The helical face of this YlxR domain-containing protein mixes acidic side chains with exposed hydrophobic ones. A binder has to cover the nonpolar surface while giving nearby carboxylates hydrogen bonds to replace those they lose to water. The binder here is a 123-residue nanobody (VHH). Every structure and effect on binding below comes from a model that predicts and assesses the interface, with nothing measured.

Target sequence: MPKQRKIPLRKCIACQESTEKKGLFRIVRSPEGEVFLDLTGKKNGRGAYLSKKAECIQKAKNKNLLSRHLGVTVPDHVFDEMIAYLETHPSNDQ

Starting nanobody: EVQLLESGGGEVQPGGSLRLSCAASGFTDSYNVMSWYRQAPGKQREWVSTIISSGTTYYAESVKGRFTISRDNAKNTLYLQMSSLRAEDTAVYYCAKFNLNTFSIDFSLRLYWGQGTLVTVKP

The predicted pose of the binder on its target:
Amino acid sequence: MPKQRKIPLRKCIACQESTEKKGLFRIVRSPEGEVFLDLTGKKNGRGAYLSKKAECIQKAKNKNLLSRHLGVTVPDHVFDEMIAYLETHPSNDQ
Amino acid sequence: EVQLLESGGGEVQPGGSLRLSCAASGFTDSYNVMSWYRQAPGKQREWVSTIISSGTTYYAESVKGRFTISRDNAKNTLYLQMSSLRAEDTAVYYCAKFNLNTFSIDFSLRLYWGQGTLVTVKP
Repeated sequence: MPKQRKIPLRKCIACQESTEKKGLFRIVRSPEGEVFLDLTGKKNGRGAYLSKKAECIQKAKNKNLLSRHLGVTVPDHVFDEMIAYLETHPSNDQ
Repeated sequence: EVQLLESGGGEVQPGGSLRLSCAASGFTDSYNVMSWYRQAPGKQREWVSTIISSGTTYYAESVKGRFTISRDNAKNTLYLQMSSLRAEDTAVYYCAKFNLNTFSIDFSLRLYWGQGTLVTVKP
């Protein structure tokens, strides 16, 4: 019996599409209540996922989706960091 | 009305330095991701450096250690200090600002651009 290829999927809280974790930002609320962008995928805490697309970041900020999902205010620099990532990694606009 | 206006370009010898400025006006958002891009003749525009609201900076590998991005929030001005300039740094340099409050679905459509300032590093 061949081993089933499993690529874990996560749902973007903005667009509701499920995709591979490499196509998603993970935003973490730590057990201490700190909120940050987790580029490693290994940080402890409650996570939320956003597609690596400007429209999903914009929707999440405008509709306060991360704060509602994580139960804590998400600081502006977290959104800034996601935007900076898109500038430094533009391959997603193909 | 929103405006980005670059200055400080010019001719310089290899190994020389220049400081570029970008005056920003008319923006009302609290979001402050500002960047430098450049376009050499016959090439596509490429990202150079970004600074975000926290003061964190990002650099393309080709300029890391030679260029420094900074800003003066009181003057709404972005800077690029360029040193150890090389012939491959010759390009039109553009200031850019991301505006999160637009309803664009394409990231490239959310960047506001200046008119550019020419930097020429003589061979």

Numbering is sequential along each chain and follows no antibody scheme. At the start, the binder's S35, Y37 and T50 hydrogen-bond to target E87, and its S53 to target D80. Between these acids, target I83 meets binder V33, F98 and L100. Each variant is built on the running best, initially this design.

## F98S/N101S

Both substitutions are in CDR3, where F98 rests on target I83 and N101 grazes target Q58. Predicted affinity falls steeply, and no reliable bound arrangement emerges. Losing the aromatic cover over I83 is a plausible cause, though the two effects cannot be separated.

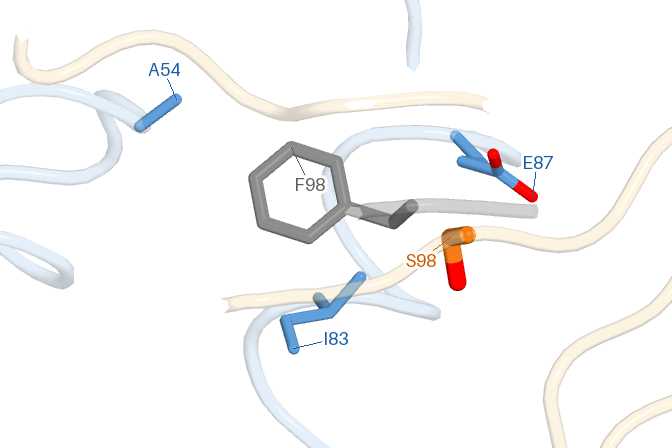
F98S is shown near target A54, I83 and E87, with the old side chain gray, the new one orange and target residues blue. In every panel, a dashed line is a polar contact in that particular model; the text counts only contacts that most of the models share.

## I52L/Y58R

In CDR2, I52 lies against target D80 and E81, and Y58 against target A84. The pair is computed to be strongly unfavorable, leaving the binder's placement uncertain. Leucine's different branching may fit poorly, or arginine may bring unwanted charge to a small nonpolar contact.

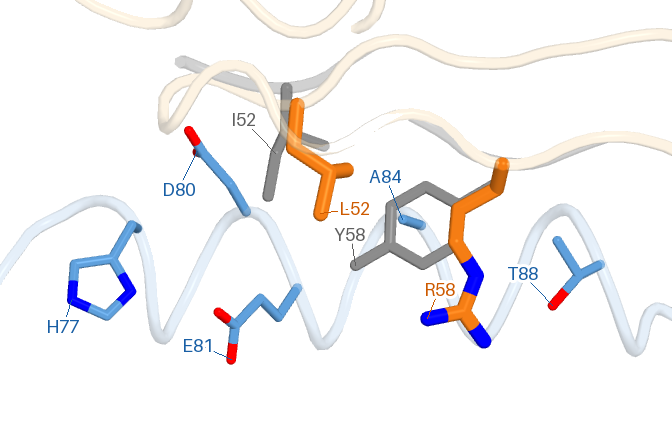
I52L/Y58R is overlaid on the earlier design's pose, beside target D80, E81 and A84.

## I52T

Threonine replaces the CDR2 isoleucine that meets target D80 and E81. This variant underperforms badly in silico and has no dependable docking geometry. Threonine keeps the beta branch but is smaller and polar, which suggests that nonpolar bulk matters here even beside two acids.

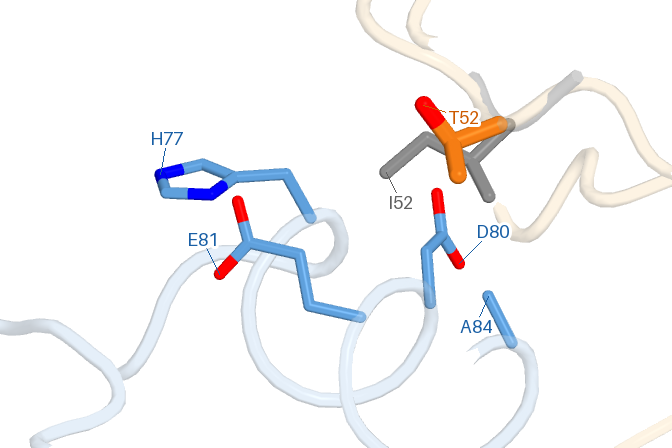
I52T appears with target H77, D80, E81 and A84.

## S35G/R110G

Glycines replace S35 in CDR1, a hydrogen-bond partner of target E87, and R110 in CDR3, which leans on target A54. Predicted affinity is far lower, and the complex is poorly defined. The missing hydroxyl, the lost packing or a looser backbone could each contribute.

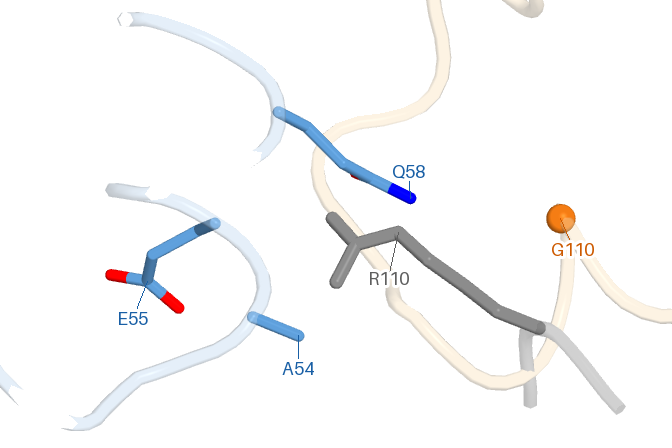
R110G is drawn near target A54, E55 and Q58.

## S35R/L100V

S35 bonds to target E87, while L100 in CDR3 contacts target Q58, K61 and I83 and makes a backbone hydrogen bond to Q58. Together the substitutions are computed to be highly unfavorable. The model cannot place the binder with confidence. Arginine may be too large for the space around E87 despite its complementary charge, and valine may lack leucine's reach.

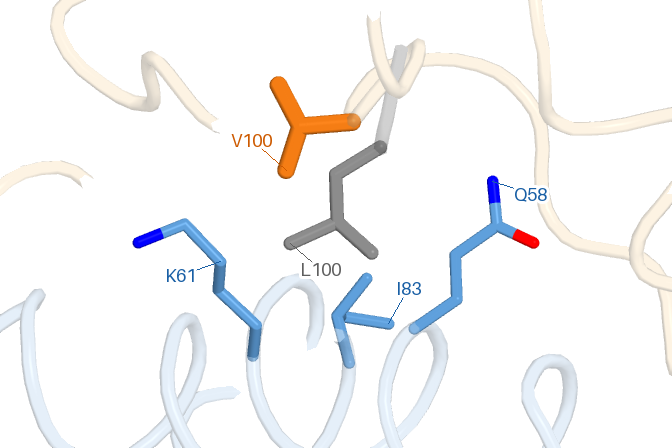
L100V is superimposed on the earlier pose, with target Q58, K61 and I83.

## S53K/Y58M

In CDR2, S53 makes both backbone and side-chain hydrogen bonds to target D80, and Y58 covers target A84. Predicted affinity is essentially unchanged, so the starting design stays the running best.

The binder shifts: M58 still meets A84, but K53 finds no steady partner. Binder R110 gains a salt bridge to target D93, while L100 loses target K61. The new arrangement may compensate for the lost bonds to D80.

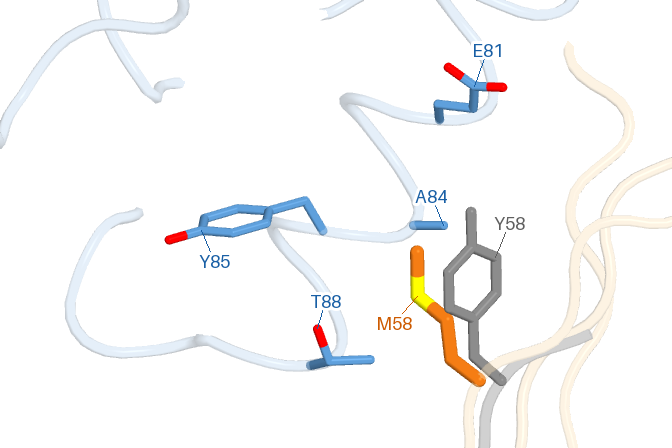
Y58M is shown among target E81, A84, Y85 and T88.

## S104G

This CDR3 serine only brushes target Q58. With glycine in its place, predicted affinity falls sharply and no trustworthy complex forms in the model. The contacts do not explain this, although glycine could loosen the loop.

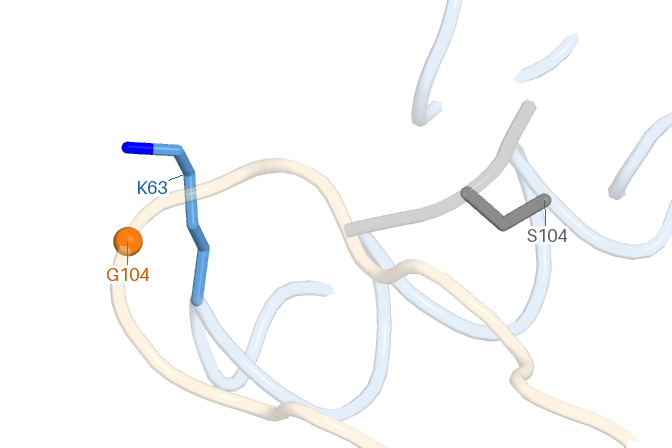
S104G is laid onto the earlier pose, near target K63.

## T102S

T102, also in CDR3, makes marginal contact with target Q58. The serine variant outperforms the running best in silico and is carried forward. S102 makes a backbone hydrogen bond to Q58, and binder R110 gains contact with target E55. Removing threonine's beta branch may let the loop settle more comfortably.

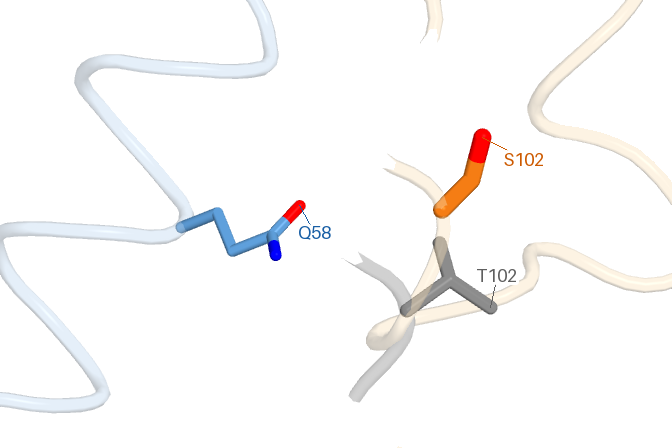
T102S is drawn beside target Q58.

## S35Y/F98M

These substitutions alter the serine bonded to target E87 and the ring resting on target I83. Predicted affinity is much lower, with no convincing placement of the binder. Tyrosine may crowd the glutamate, and flexible methionine may be a poor replacement for a flat ring, but neither effect is isolated.

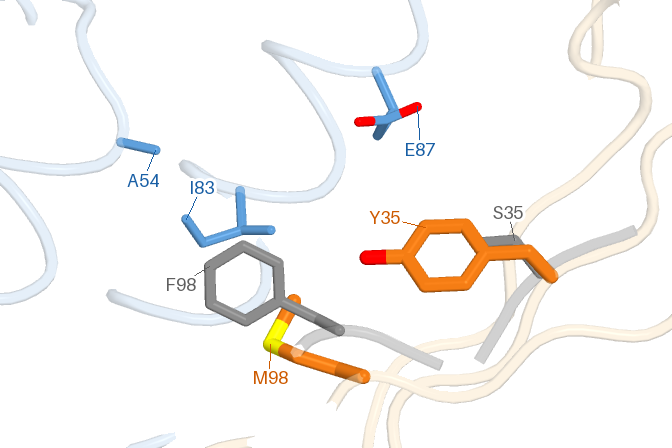
S35Y/F98M appears with target A54, I83 and E87.

## S35V

Valine puts a branched, nonpolar side chain where S35 hydrogen-bonds to target E87. The substitution is computed to be very unfavorable. V35 hardly contacts E87, and binder T50 loses its own bond to that glutamate. Binder R110 also leaves target E55, although Y31 gains packing on target D80. The likely cost is a carboxylate deprived of polar partners, consistent with the losses in the other variants that replace S35.

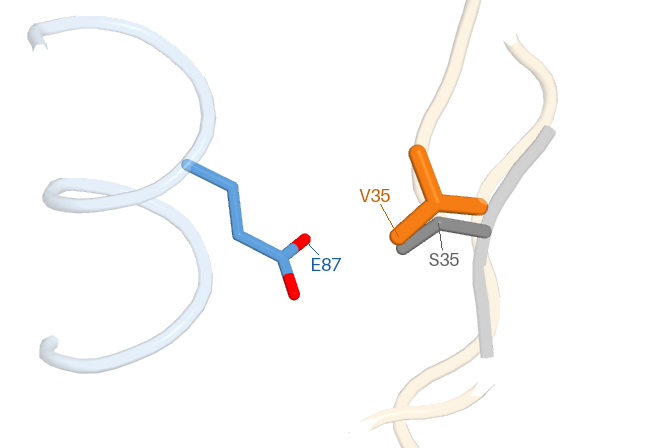
S35V is shown next to target E87.

## S102Q

Glutamine replaces the CDR3 serine that makes a backbone hydrogen bond to target Q58. Predicted affinity holds about level, and S102 is retained. Q102 only skims Q58, but binder F103 now packs against that residue, and Y37 against target E87. The hydrogen bond therefore seems replaceable. What serine and glutamine share, and what may matter more, is the absence of a beta branch.

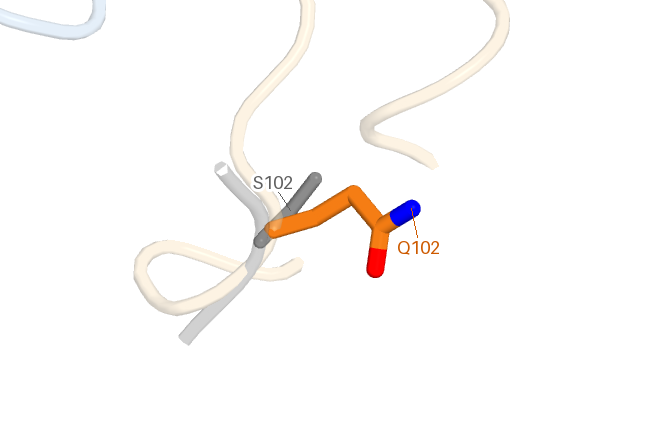
S102Q is shown with no target residue close enough to draw.

## S53R/Y58I

S53 hydrogen-bonds to target D80, and Y58 sits on target A84. This variant underperforms the running best by a wide margin in silico, and its binding mode is unresolved. Arginine may crowd D80, or branched isoleucine may fit A84 poorly. Given the neutral result of S53K/Y58M, a long cation at position 53 is not a sufficient explanation.

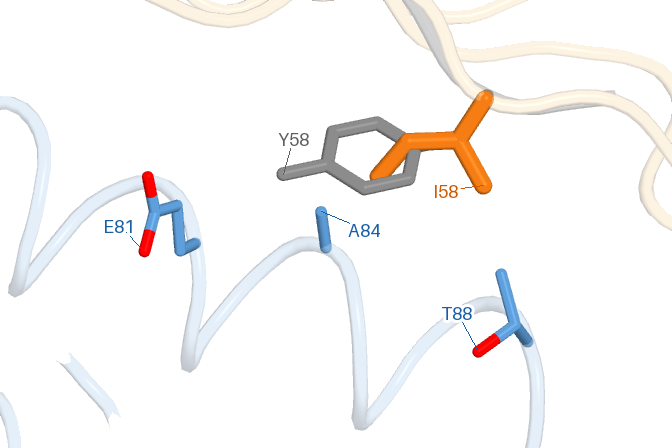
Y58I is overlaid on the earlier pose, with target E81, A84 and T88.

## S53Q

Here the serine bonded to target D80 changes alone, to a longer, neutral amide. Predicted affinity falls a long way, and the model settles on no clear complex. Glutamine may disrupt the close approach of CDR2 to D80. S53K/Y58M possibly escapes that cost through its shifted pose.

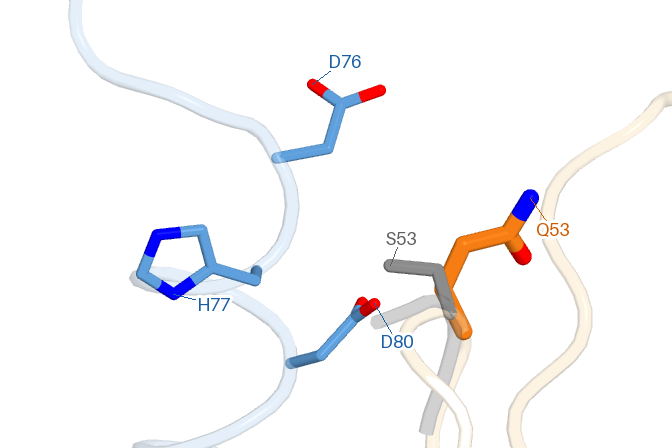
S53Q is drawn with target D76, H77 and D80.

## S30V/Y31I

In the running best, CDR1 residue S30 lightly touches target D76, and Y31 lies against target K61. Predicted affinity rises, and both substitutions are kept.

I31 packs against target F79, while V30 only grazes K61 and D76. Binder Y37 gains packing on target E87, whereas F107 and R110 lose contact with target A54 and E55, respectively. An aliphatic side chain against F79 is a plausible source of the gain, but the credit belongs to the pair.

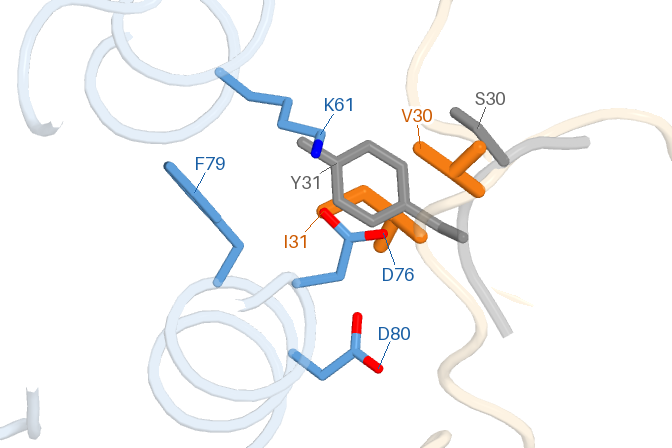
S30V/Y31I appears near target K61, D76, F79 and D80.

## F98A

Alanine removes the CDR3 ring that covers target I83. Predicted affinity is lower, so F98 stays. A98 scarcely reaches I83, while binder L100 picks up contact with it and I31 meets target K61. This repacking may partly offset the lost hydrophobic surface. All the variants that replace F98 fit a preference for the ring.

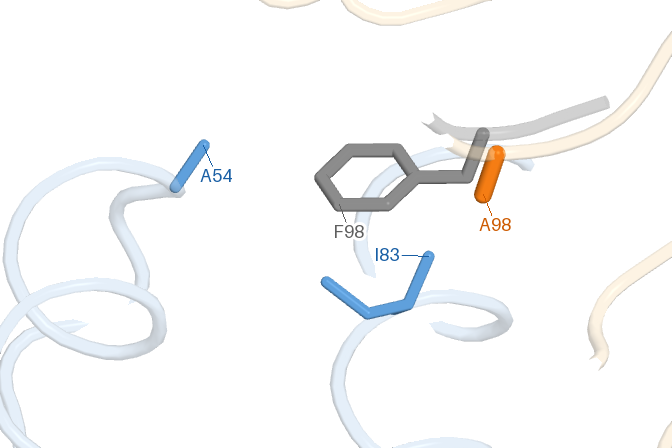
F98A is shown with target A54 and I83.

## I52H

Histidine brings a polar ring to the CDR2 position that lies against target D80 and E81. It is computed to be markedly unfavorable, with no credible docking arrangement. Taken with I52T and I52L/Y58R, this suggests that isoleucine's shape and nonpolar surface count for more than possible hydrogen bonds to the acids.

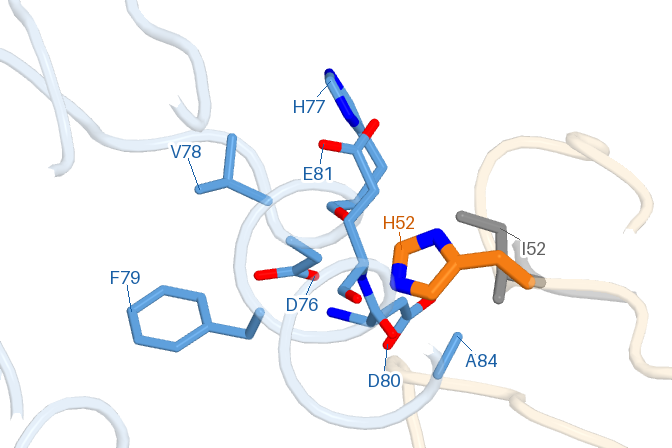
I52H is superimposed on the earlier pose, among target residues including H77, D80, E81 and A84.

## S53G

Glycine removes the side chain of S53, which bonds to target D80 through both hydroxyl and backbone. The variant outperforms the running best in silico and replaces it. G53 keeps the backbone hydrogen bond and gains no new contact, so the contacts alone do not explain the improvement. Glycine's small size or conformational freedom may ease the fit against D80.

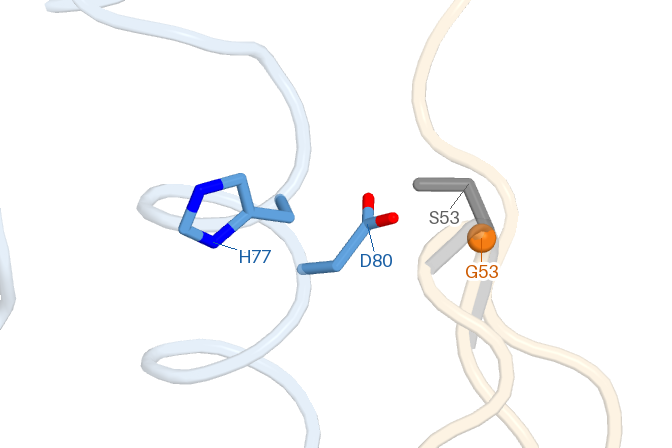
S53G is drawn beside target H77 and D80.

## L100Y/F103H

In CDR3, L100 packs against target Q58 and K61 and has a backbone hydrogen bond to Q58, which F103 touches only faintly. Predicted affinity falls heavily, and neither substitution is kept.

Y100 retains only the packing on Q58, and H103 has no stable contact. Binder L109 gains target A54, but I31, Y37 and F107 lose their packing on target F79, E87 and I83, respectively. Such scattered losses suggest that the altered loop unsettles the wider interface, though either substitution could be responsible.

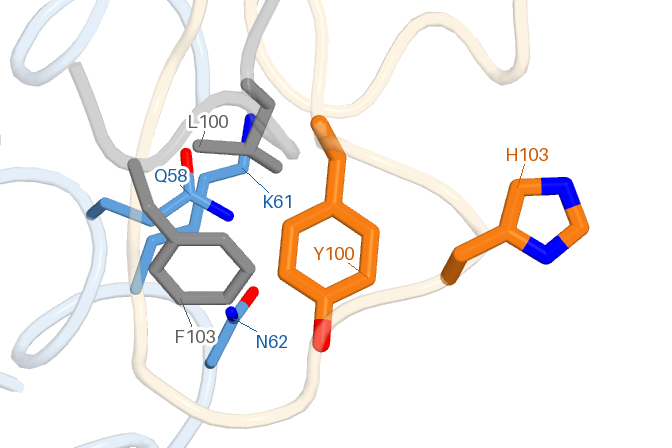
L100Y/F103H appears with target Q58, K61 and N62.

## The final design

The best design overall carries S30V/Y31I/S53G/T102S. Its predicted affinity is far higher than that of the start, and its interface is modelled with confidence.

Final sequence: EVQLLESGGGEVQPGGSLRLSCAASGFTDVINVMSWYRQAPGKQREWVSTIIGSGTTYYAESVKGRFTISRDNAKNTLYLQMSSLRAEDTAVYYCAKFNLNSFSIDFSLRLYWGQGTLVTVKP

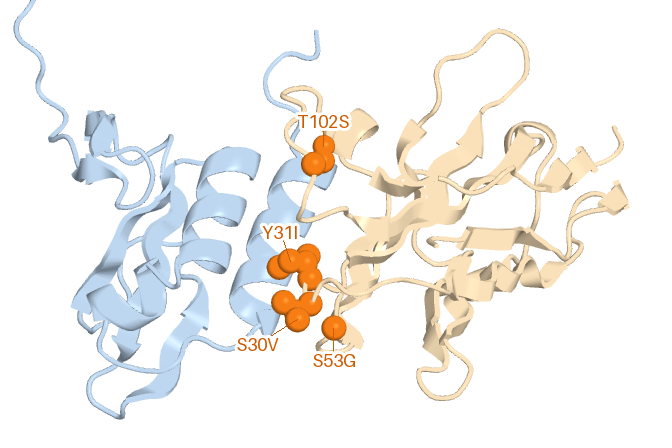
The final complex has the target in pale blue and the binder in pale orange, with side chains that differ from the start as orange spheres.

## What this target wants from a binder

The predictions favor neutral hydrogen-bond donors at the target's acids. Target E87 is held by the hydroxyls of binder S35, T50 and framework Y37, with W47 alongside. Target D80 takes backbone hydrogen bonds from binder N32 and G53, with isoleucine preferred at position 52 and glycine at 53.

For the hydrophobic surface, they favor nonpolar cover: binder I31 on target F79 and I83, V33 and an aromatic F98 on I83, and F107 across I83 and L86. Binder Y58 covers target A84. Near target Q58, the preferred CDR3 has leucine at 100, a residue without a beta branch at 102, and serine at 104.

The predictions argue against replacing binder S35 or I52, removing the F98 ring, or putting glycine at 104. Long side chains at 53 are risky, and no variant that adds a positive charge facing this acidic surface raises predicted affinity.